User: The target is the biotin carboxyl carrier protein of acetyl-CoA carboxylase from the PVC group, or possibly one domain of it.

Target sequence: MVGTFYKSPSPDADAYVKVGDSVDEGTVICIIEAMKVMNQIKADKSGVIQRILVDDATPVEFGQGLFVIA

Starting antibody Fv, each chain numbered sequentially: VH: QVQLQESGPGLVKPSETLSLTCTVSGYPIDLKLISGWIRQPPGKGLEWIGSIYGPTMTSYNPSLKTRVTISVDTSKNQFSLKLSSVTAADTAVYYCARTDKGSPGSKKKKRFAFAIWGQGTMVTVSS VL: QSALTQPPSASGSPGQSVTISCTGTSSNIGGNDYVSWYQQHPGKAPKLMIYEVSKRPSGVPDRFSGSKSGNTASLTVSGLQAEDEADYYCSSYVSKGIFVFGGGTKLTVL

Reply: Every structure and outcome here is predicted, with no binding measurements behind it.

User: The first mutant swaps heavy Ala115 to Gly and light Gly97 to Leu. Ala115 has no steady target contact, while Gly97, in CDR-L3, grazes the target's Pro11 and Asp12. What happens?

Reply: It is predicted to bind more tightly and becomes the reference. Leu97 rests against Pro11, although heavy Met57 and Lys110 lose contact with that proline. Gly115 stays off the target. Added nonpolar contact may explain the gain, but neither swap is tested alone.

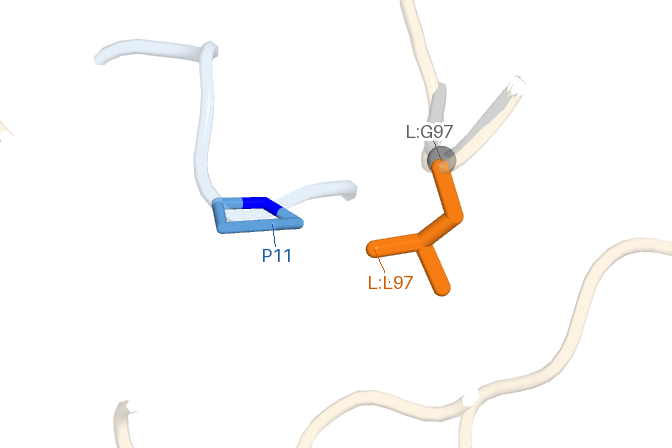
Light Gly97 to Leu beside Pro11, with old side chains gray, new ones orange and target residues blue. Here and below, any dashes link polar atoms that lie close in one sampled model; the text follows the consensus of the predictions, so the two can differ.

User: Next come heavy Leu31 to Thr, Tyr53 to Phe and Gly54 to Ser, with light Tyr93 to His. Tyr53, in CDR-H2, lies against target Tyr6 and Pro11 and hydrogen-bonds to Tyr6 and Asp56. Leu31 and Gly54 skim target Ala57, Gly54 also Tyr6. Tyr93 hydrogen-bonds to target Asp12.

Reply: This is far inferior by the score, and no reliable pose emerges. Losing both tyrosine hydroxyls plausibly deprives the aspartates of their partners.

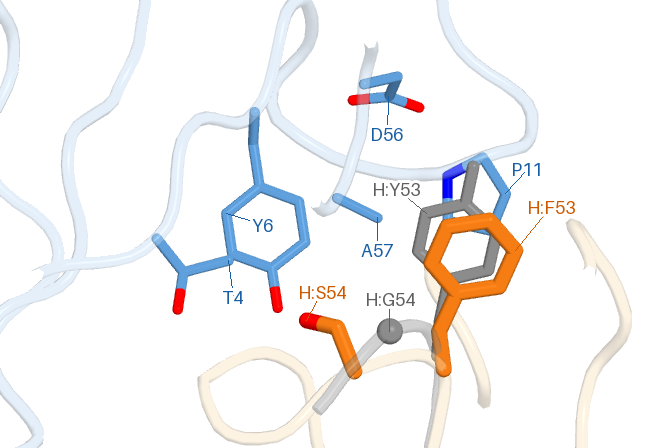
Heavy Tyr53 to Phe and Gly54 to Ser, overlaid on the earlier pose near target Tyr6, Pro11 and Asp56.

User: What if those positions go heavy Leu31 to Phe, Tyr53 to Gly and Gly54 to Tyr, with light Tyr93 to Trp?

Reply: Predicted binding is much worse, again with uncertain placement. Gly53 gives up the ring, and a tyrosine one position along probably points elsewhere, though the other swaps may contribute.

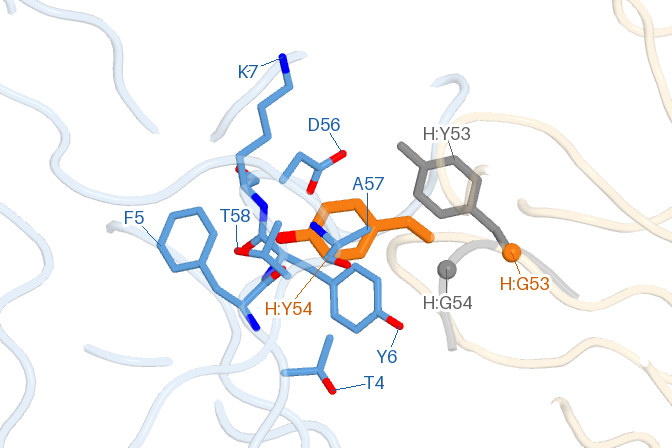
Heavy Gly54 to Tyr and Tyr53 to Gly, overlaid on the earlier pose near target Tyr6, Asp56 and Ala57.

User: Consider heavy Tyr53 to Phe, Pro55 to Leu and Phe112 to Arg, plus light Ser95 to His. Pro55 sits against target Thr4 and Ala57, Phe112 covers Pro11 and Asp12, and Ser95 brushes Asp12.

Reply: These are expected to hurt badly, leaving no dependable pose. Arginine could in principle pair with Asp12, but it is likely a poor cover for Pro11. No single swap can be blamed.

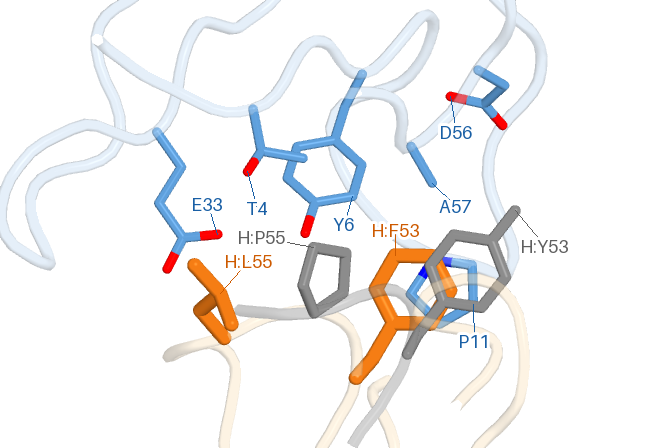
Heavy Tyr53 to Phe and Pro55 to Leu near target Thr4, Tyr6 and Asp56.

User: And heavy Ala113 to Asp alone? This CDR-H3 alanine makes no lasting target contact.

Reply: The mutant is predicted to bind better and takes over as the reference. Asp113 also stays off the target, so contacts don't explain the gain. It might steady the lysine-rich loop.

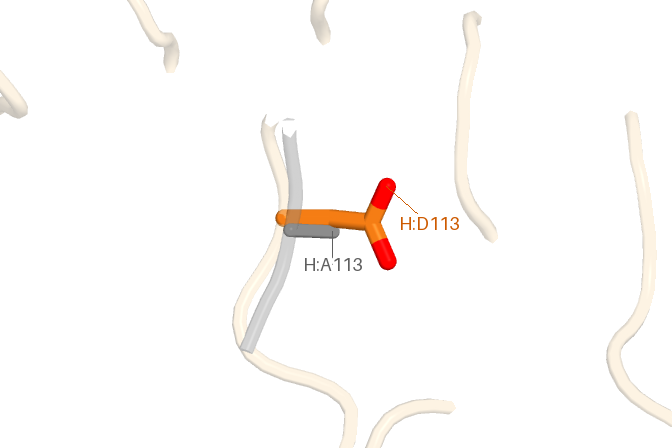
Heavy Ala113 to Asp, with no target residue close enough to draw.

User: How about heavy Ile34 to Pro, Tyr53 to Trp and Pro55 to Thr, with light Tyr93 to Leu? Ile34, in CDR-H1, leans on target Pro11, and the others meet the Tyr6 region and Asp12.

Reply: It is predicted to bind far more weakly, with no trustworthy pose. Leucine cannot keep the side-chain hydrogen bond to Asp12, and proline may distort the strand at 34, but the causes are entangled.

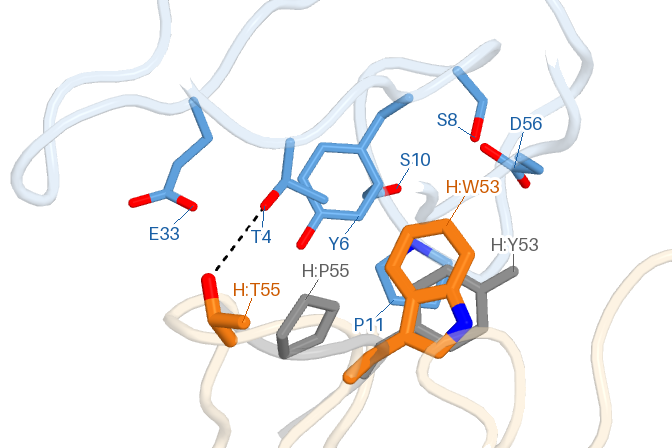
Heavy Tyr53 to Trp and Pro55 to Thr near target Thr4, Tyr6, Pro11 and Asp56.

User: Now heavy Gly105 to Ser and Lys107 to Ser, both in CDR-H3 and neither steadily touching the target.

Reply: Predicted binding is essentially unchanged, so the reference stays. The serines make no steady contact either, suggesting this stretch contributes little directly.

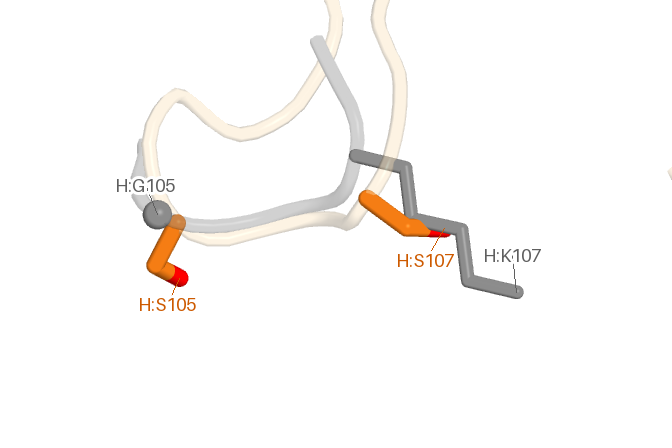
Heavy Gly105 to Ser and Lys107 to Ser, with no target residue within drawing range.

User: What about heavy Met57 to Ile? This CDR-H2 methionine contacts target Tyr6, Pro9, Ser10 and Met38, and makes a backbone hydrogen bond to Tyr6.

Reply: The swap is expected to hurt greatly. Ile57 still touches Tyr6 and Met38 but loses Pro9, Ser10 and the hydrogen bond. A new salt bridge from heavy Lys110 to target Asp56 doesn't compensate. The site seems to need methionine's flexible reach, which a shorter, branched chain lacks.

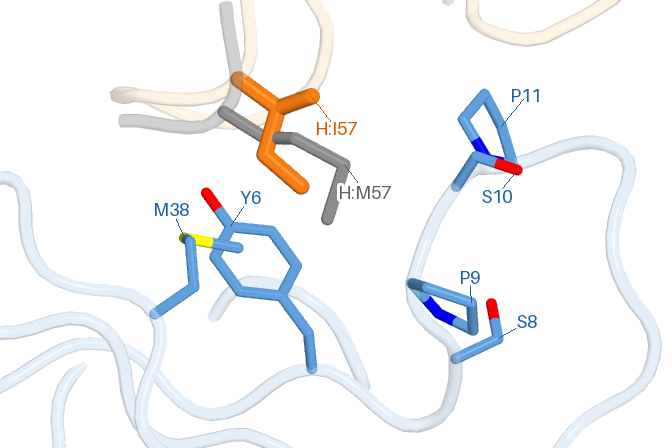
Heavy Met57 to Ile among target Tyr6, Pro9, Ser10 and Met38.

User: And heavy Met57 to Val, at that same site?

Reply: It too is far inferior by the score, and here the pose itself is uncertain. Valine is branched and smaller still, supporting the idea that hydrophobicity alone is not enough.

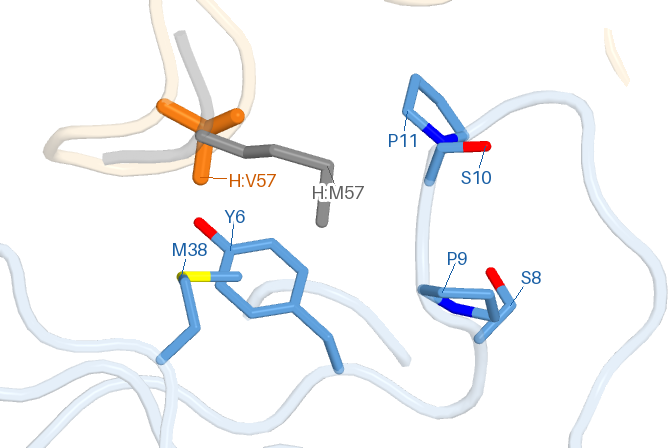
Heavy Met57 to Val among target Tyr6, Pro9, Ser10 and Met38.

User: Take heavy Ile29 to Tyr, Lys32 to Gln, Ser35 to Trp and Gly102 to Ala. Only Lys32, in CDR-H1, has a steady contact, a salt bridge with target Asp55.

Reply: This mutant is superior by the score and is the new reference. Gln32 trades the salt bridge for a hydrogen bond to the backbone of target Asp56, and target Ala57 now meets heavy Tyr53 instead of Pro55. The other new residues stay off the target and might shape the loops. Credit cannot be assigned, but the salt bridge appears dispensable.

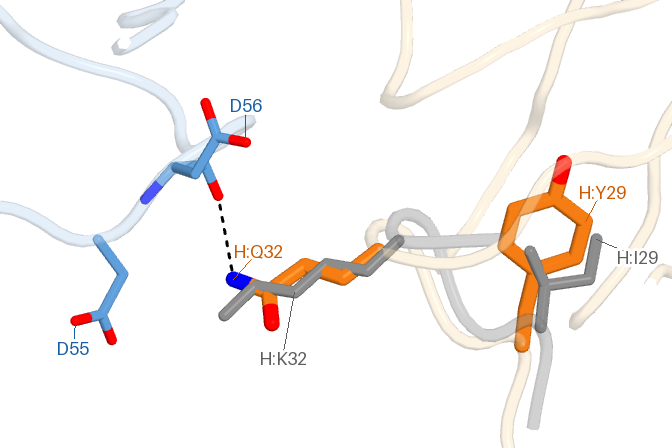
Heavy Lys32 to Gln and Ile29 to Tyr, with target Asp55 and Asp56.

User: Light Leu97 rests on target Pro11. What does Leu97 to Tyr do?

Reply: The mutant is predicted to bind much more weakly. Tyr97 reaches both Ser10 and Pro11, but heavy Met57 loses Pro9 and Ser10. The larger ring probably crowds methionine away from the target loop.

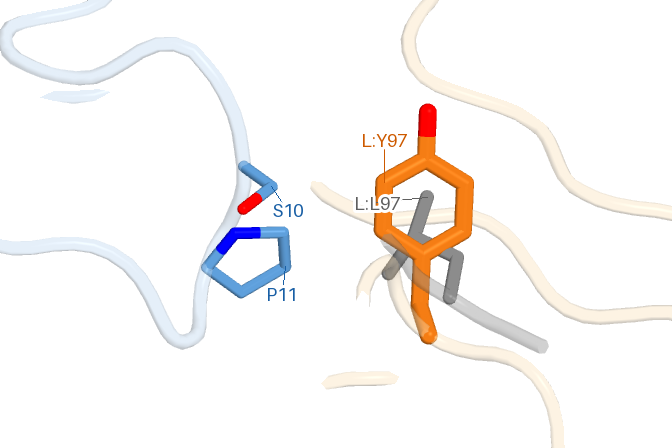
Light Leu97 to Tyr beside target Ser10 and Pro11.

User: And heavy Phe112 to Val, where the ring lies over target Pro11 and Asp12?

Reply: That is predicted to bind worse. Val112 keeps no steady target contact. Aromatic rings stack well on proline, and valine is probably too short to substitute.

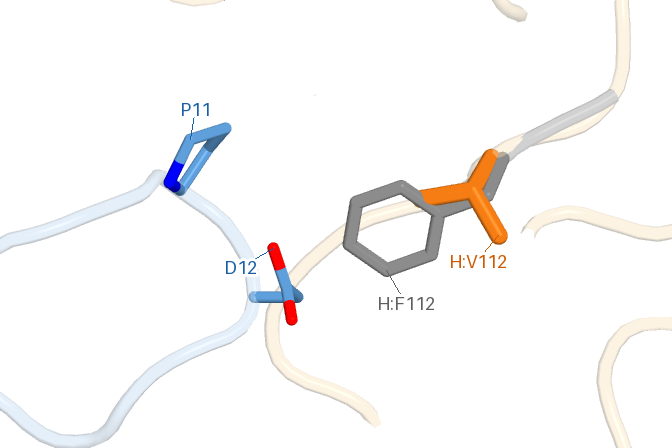
Heavy Phe112 to Val beside target Pro11 and Asp12.

User: Suppose heavy Gly54 to Gln, Met57 to Phe and Phe112 to Leu join light Tyr93 to Gln. The old residues span the target from Tyr6 to Asp12, with Met57 also touching Met38.

Reply: The combination is expected to hurt severely, and the model finds no convincing pose. Rigid phenylalanine may fit methionine's site poorly, while both rings at Asp12 are removed, so several causes are possible.

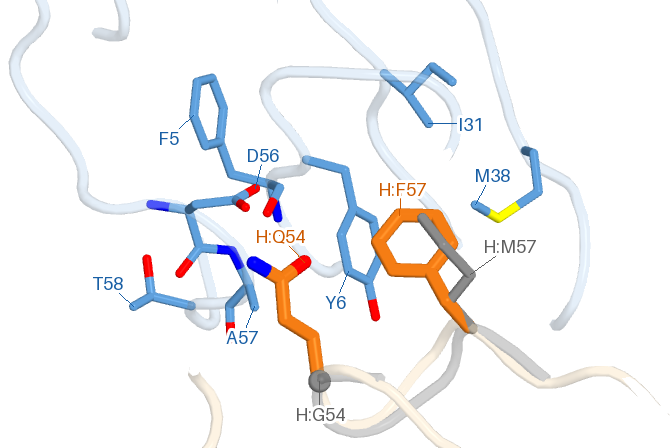
Heavy Met57 to Phe and Gly54 to Gln, overlaid on the earlier pose near target Tyr6, Met38 and Ala57.

User: What of heavy Ile34 to Pro and Pro55 to Glu, with light Tyr93 to Asn and Ser95 to Arg? The heavy pair touch target Pro11 and Thr4 respectively, and the light pair Asp12.

Reply: It is far inferior by the score, with no secure placement. Asparagine may fall short of Asp12, and an arginine nearby does not rescue the set.

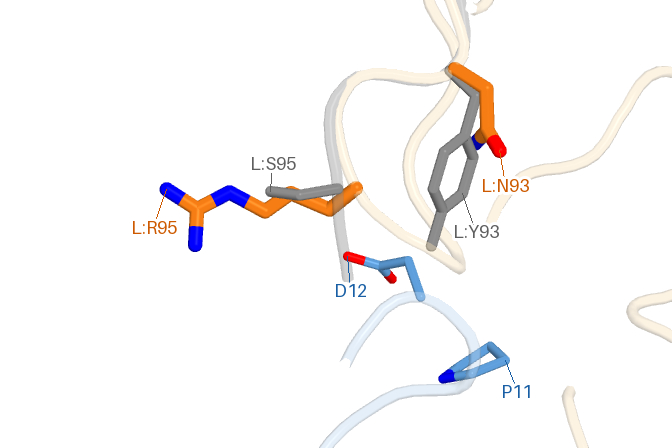
Light Ser95 to Arg and Tyr93 to Asn, overlaid on the earlier pose near target Pro11 and Asp12.

User: Then heavy Pro55 to Ile with light Lys96 to His? Pro55 touches target Thr4, while Lys96 lies along Ser10 and makes a backbone hydrogen bond to Asp12.

Reply: Binding is predicted to be much weaker, and the pose is unresolved. Proline may hold the CDR-H2 turn in shape, and histidine may not lie along Ser10 as lysine does. Either could matter.

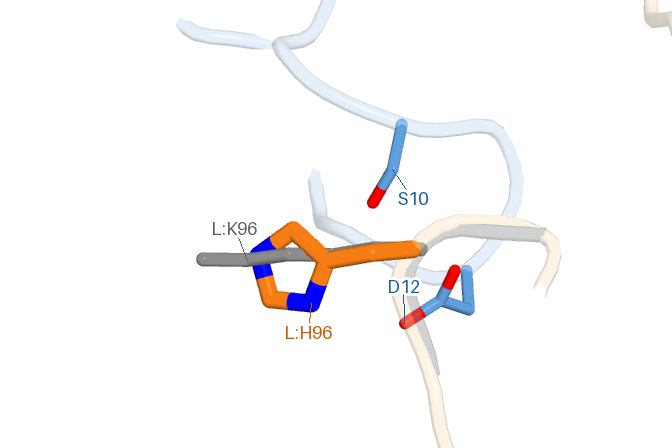
Light Lys96 to His, overlaid on the earlier pose near target Ser10 and Asp12.

User: And heavy Phe112 to Met with light Tyr93 to Gly? Both rings press on target Asp12, Phe112 also covering Pro11 and Tyr93 supplying a hydrogen bond.

Reply: This is predicted to bind far worse. Neither replacement holds a target contact, and light Lys96 slips off Ser10. The rings likely brace this loop together.

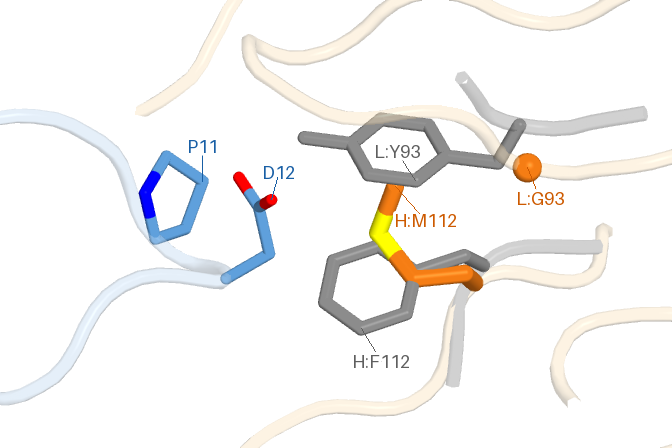
Heavy Phe112 to Met and light Tyr93 to Gly beside target Pro11 and Asp12.

User: Which design is best overall?

Reply: The one carrying heavy Ile29 to Tyr, Lys32 to Gln, Ser35 to Trp, Gly102 to Ala, Ala113 to Asp and Ala115 to Gly, plus light Gly97 to Leu. It is predicted to bind far more tightly than the start, with a confidently modelled interface.

Final sequences: VH: QVQLQESGPGLVKPSETLSLTCTVSGYPYDLQLIWGWIRQPPGKGLEWIGSIYGPTMTSYNPSLKTRVTISVDTSKNQFSLKLSSVTAADTAVYYCARTDKASPGSKKKKRFDFGIWGQGTMVTVSS VL: QSALTQPPSASGSPGQSVTISCTGTSSNIGGNDYVSWYQQHPGKAPKLMIYEVSKRPSGVPDRFSGSKSGNTASLTVSGLQAEDEADYYCSSYVSKLIFVFGGGTKLTVL

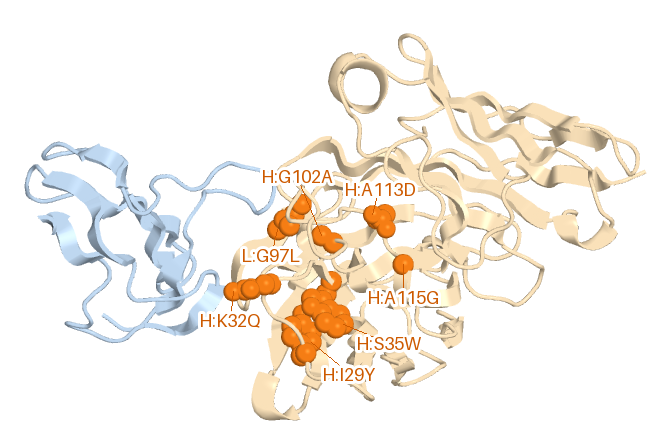
The final complex, with target pale blue, binder pale orange and side chains differing from the start as orange spheres.

User: What does this target want from a binder?

Reply: The predictions favor a snug grip on its Tyr6 strand and the loop from Pro9 to Asp12. Pro11 takes nonpolar contact from heavy Ile34, Tyr53, Lys110 and Phe112 and light Leu97. Single swaps support a long, flexible methionine at heavy 57, an aromatic ring at heavy 112, and leucine over tyrosine at light 97.

The models also favor hydrogen-bonding partners for the target's aspartates: heavy Tyr53 and Gln32 at Asp56, and light Tyr93 and Lys96 at Asp12. Heavy Pro55 against Thr4 looks worth keeping too, though all these change only in combinations. Heavy Thr56, never varied, bonds to target Tyr6 and Glu33.

Avoid short, branched side chains at heavy 57 and 112, excess bulk at light 97, and replacing several core contacts at once. The predicted gains come with that core preserved and changes around it, including Asp at heavy 113, off the interface.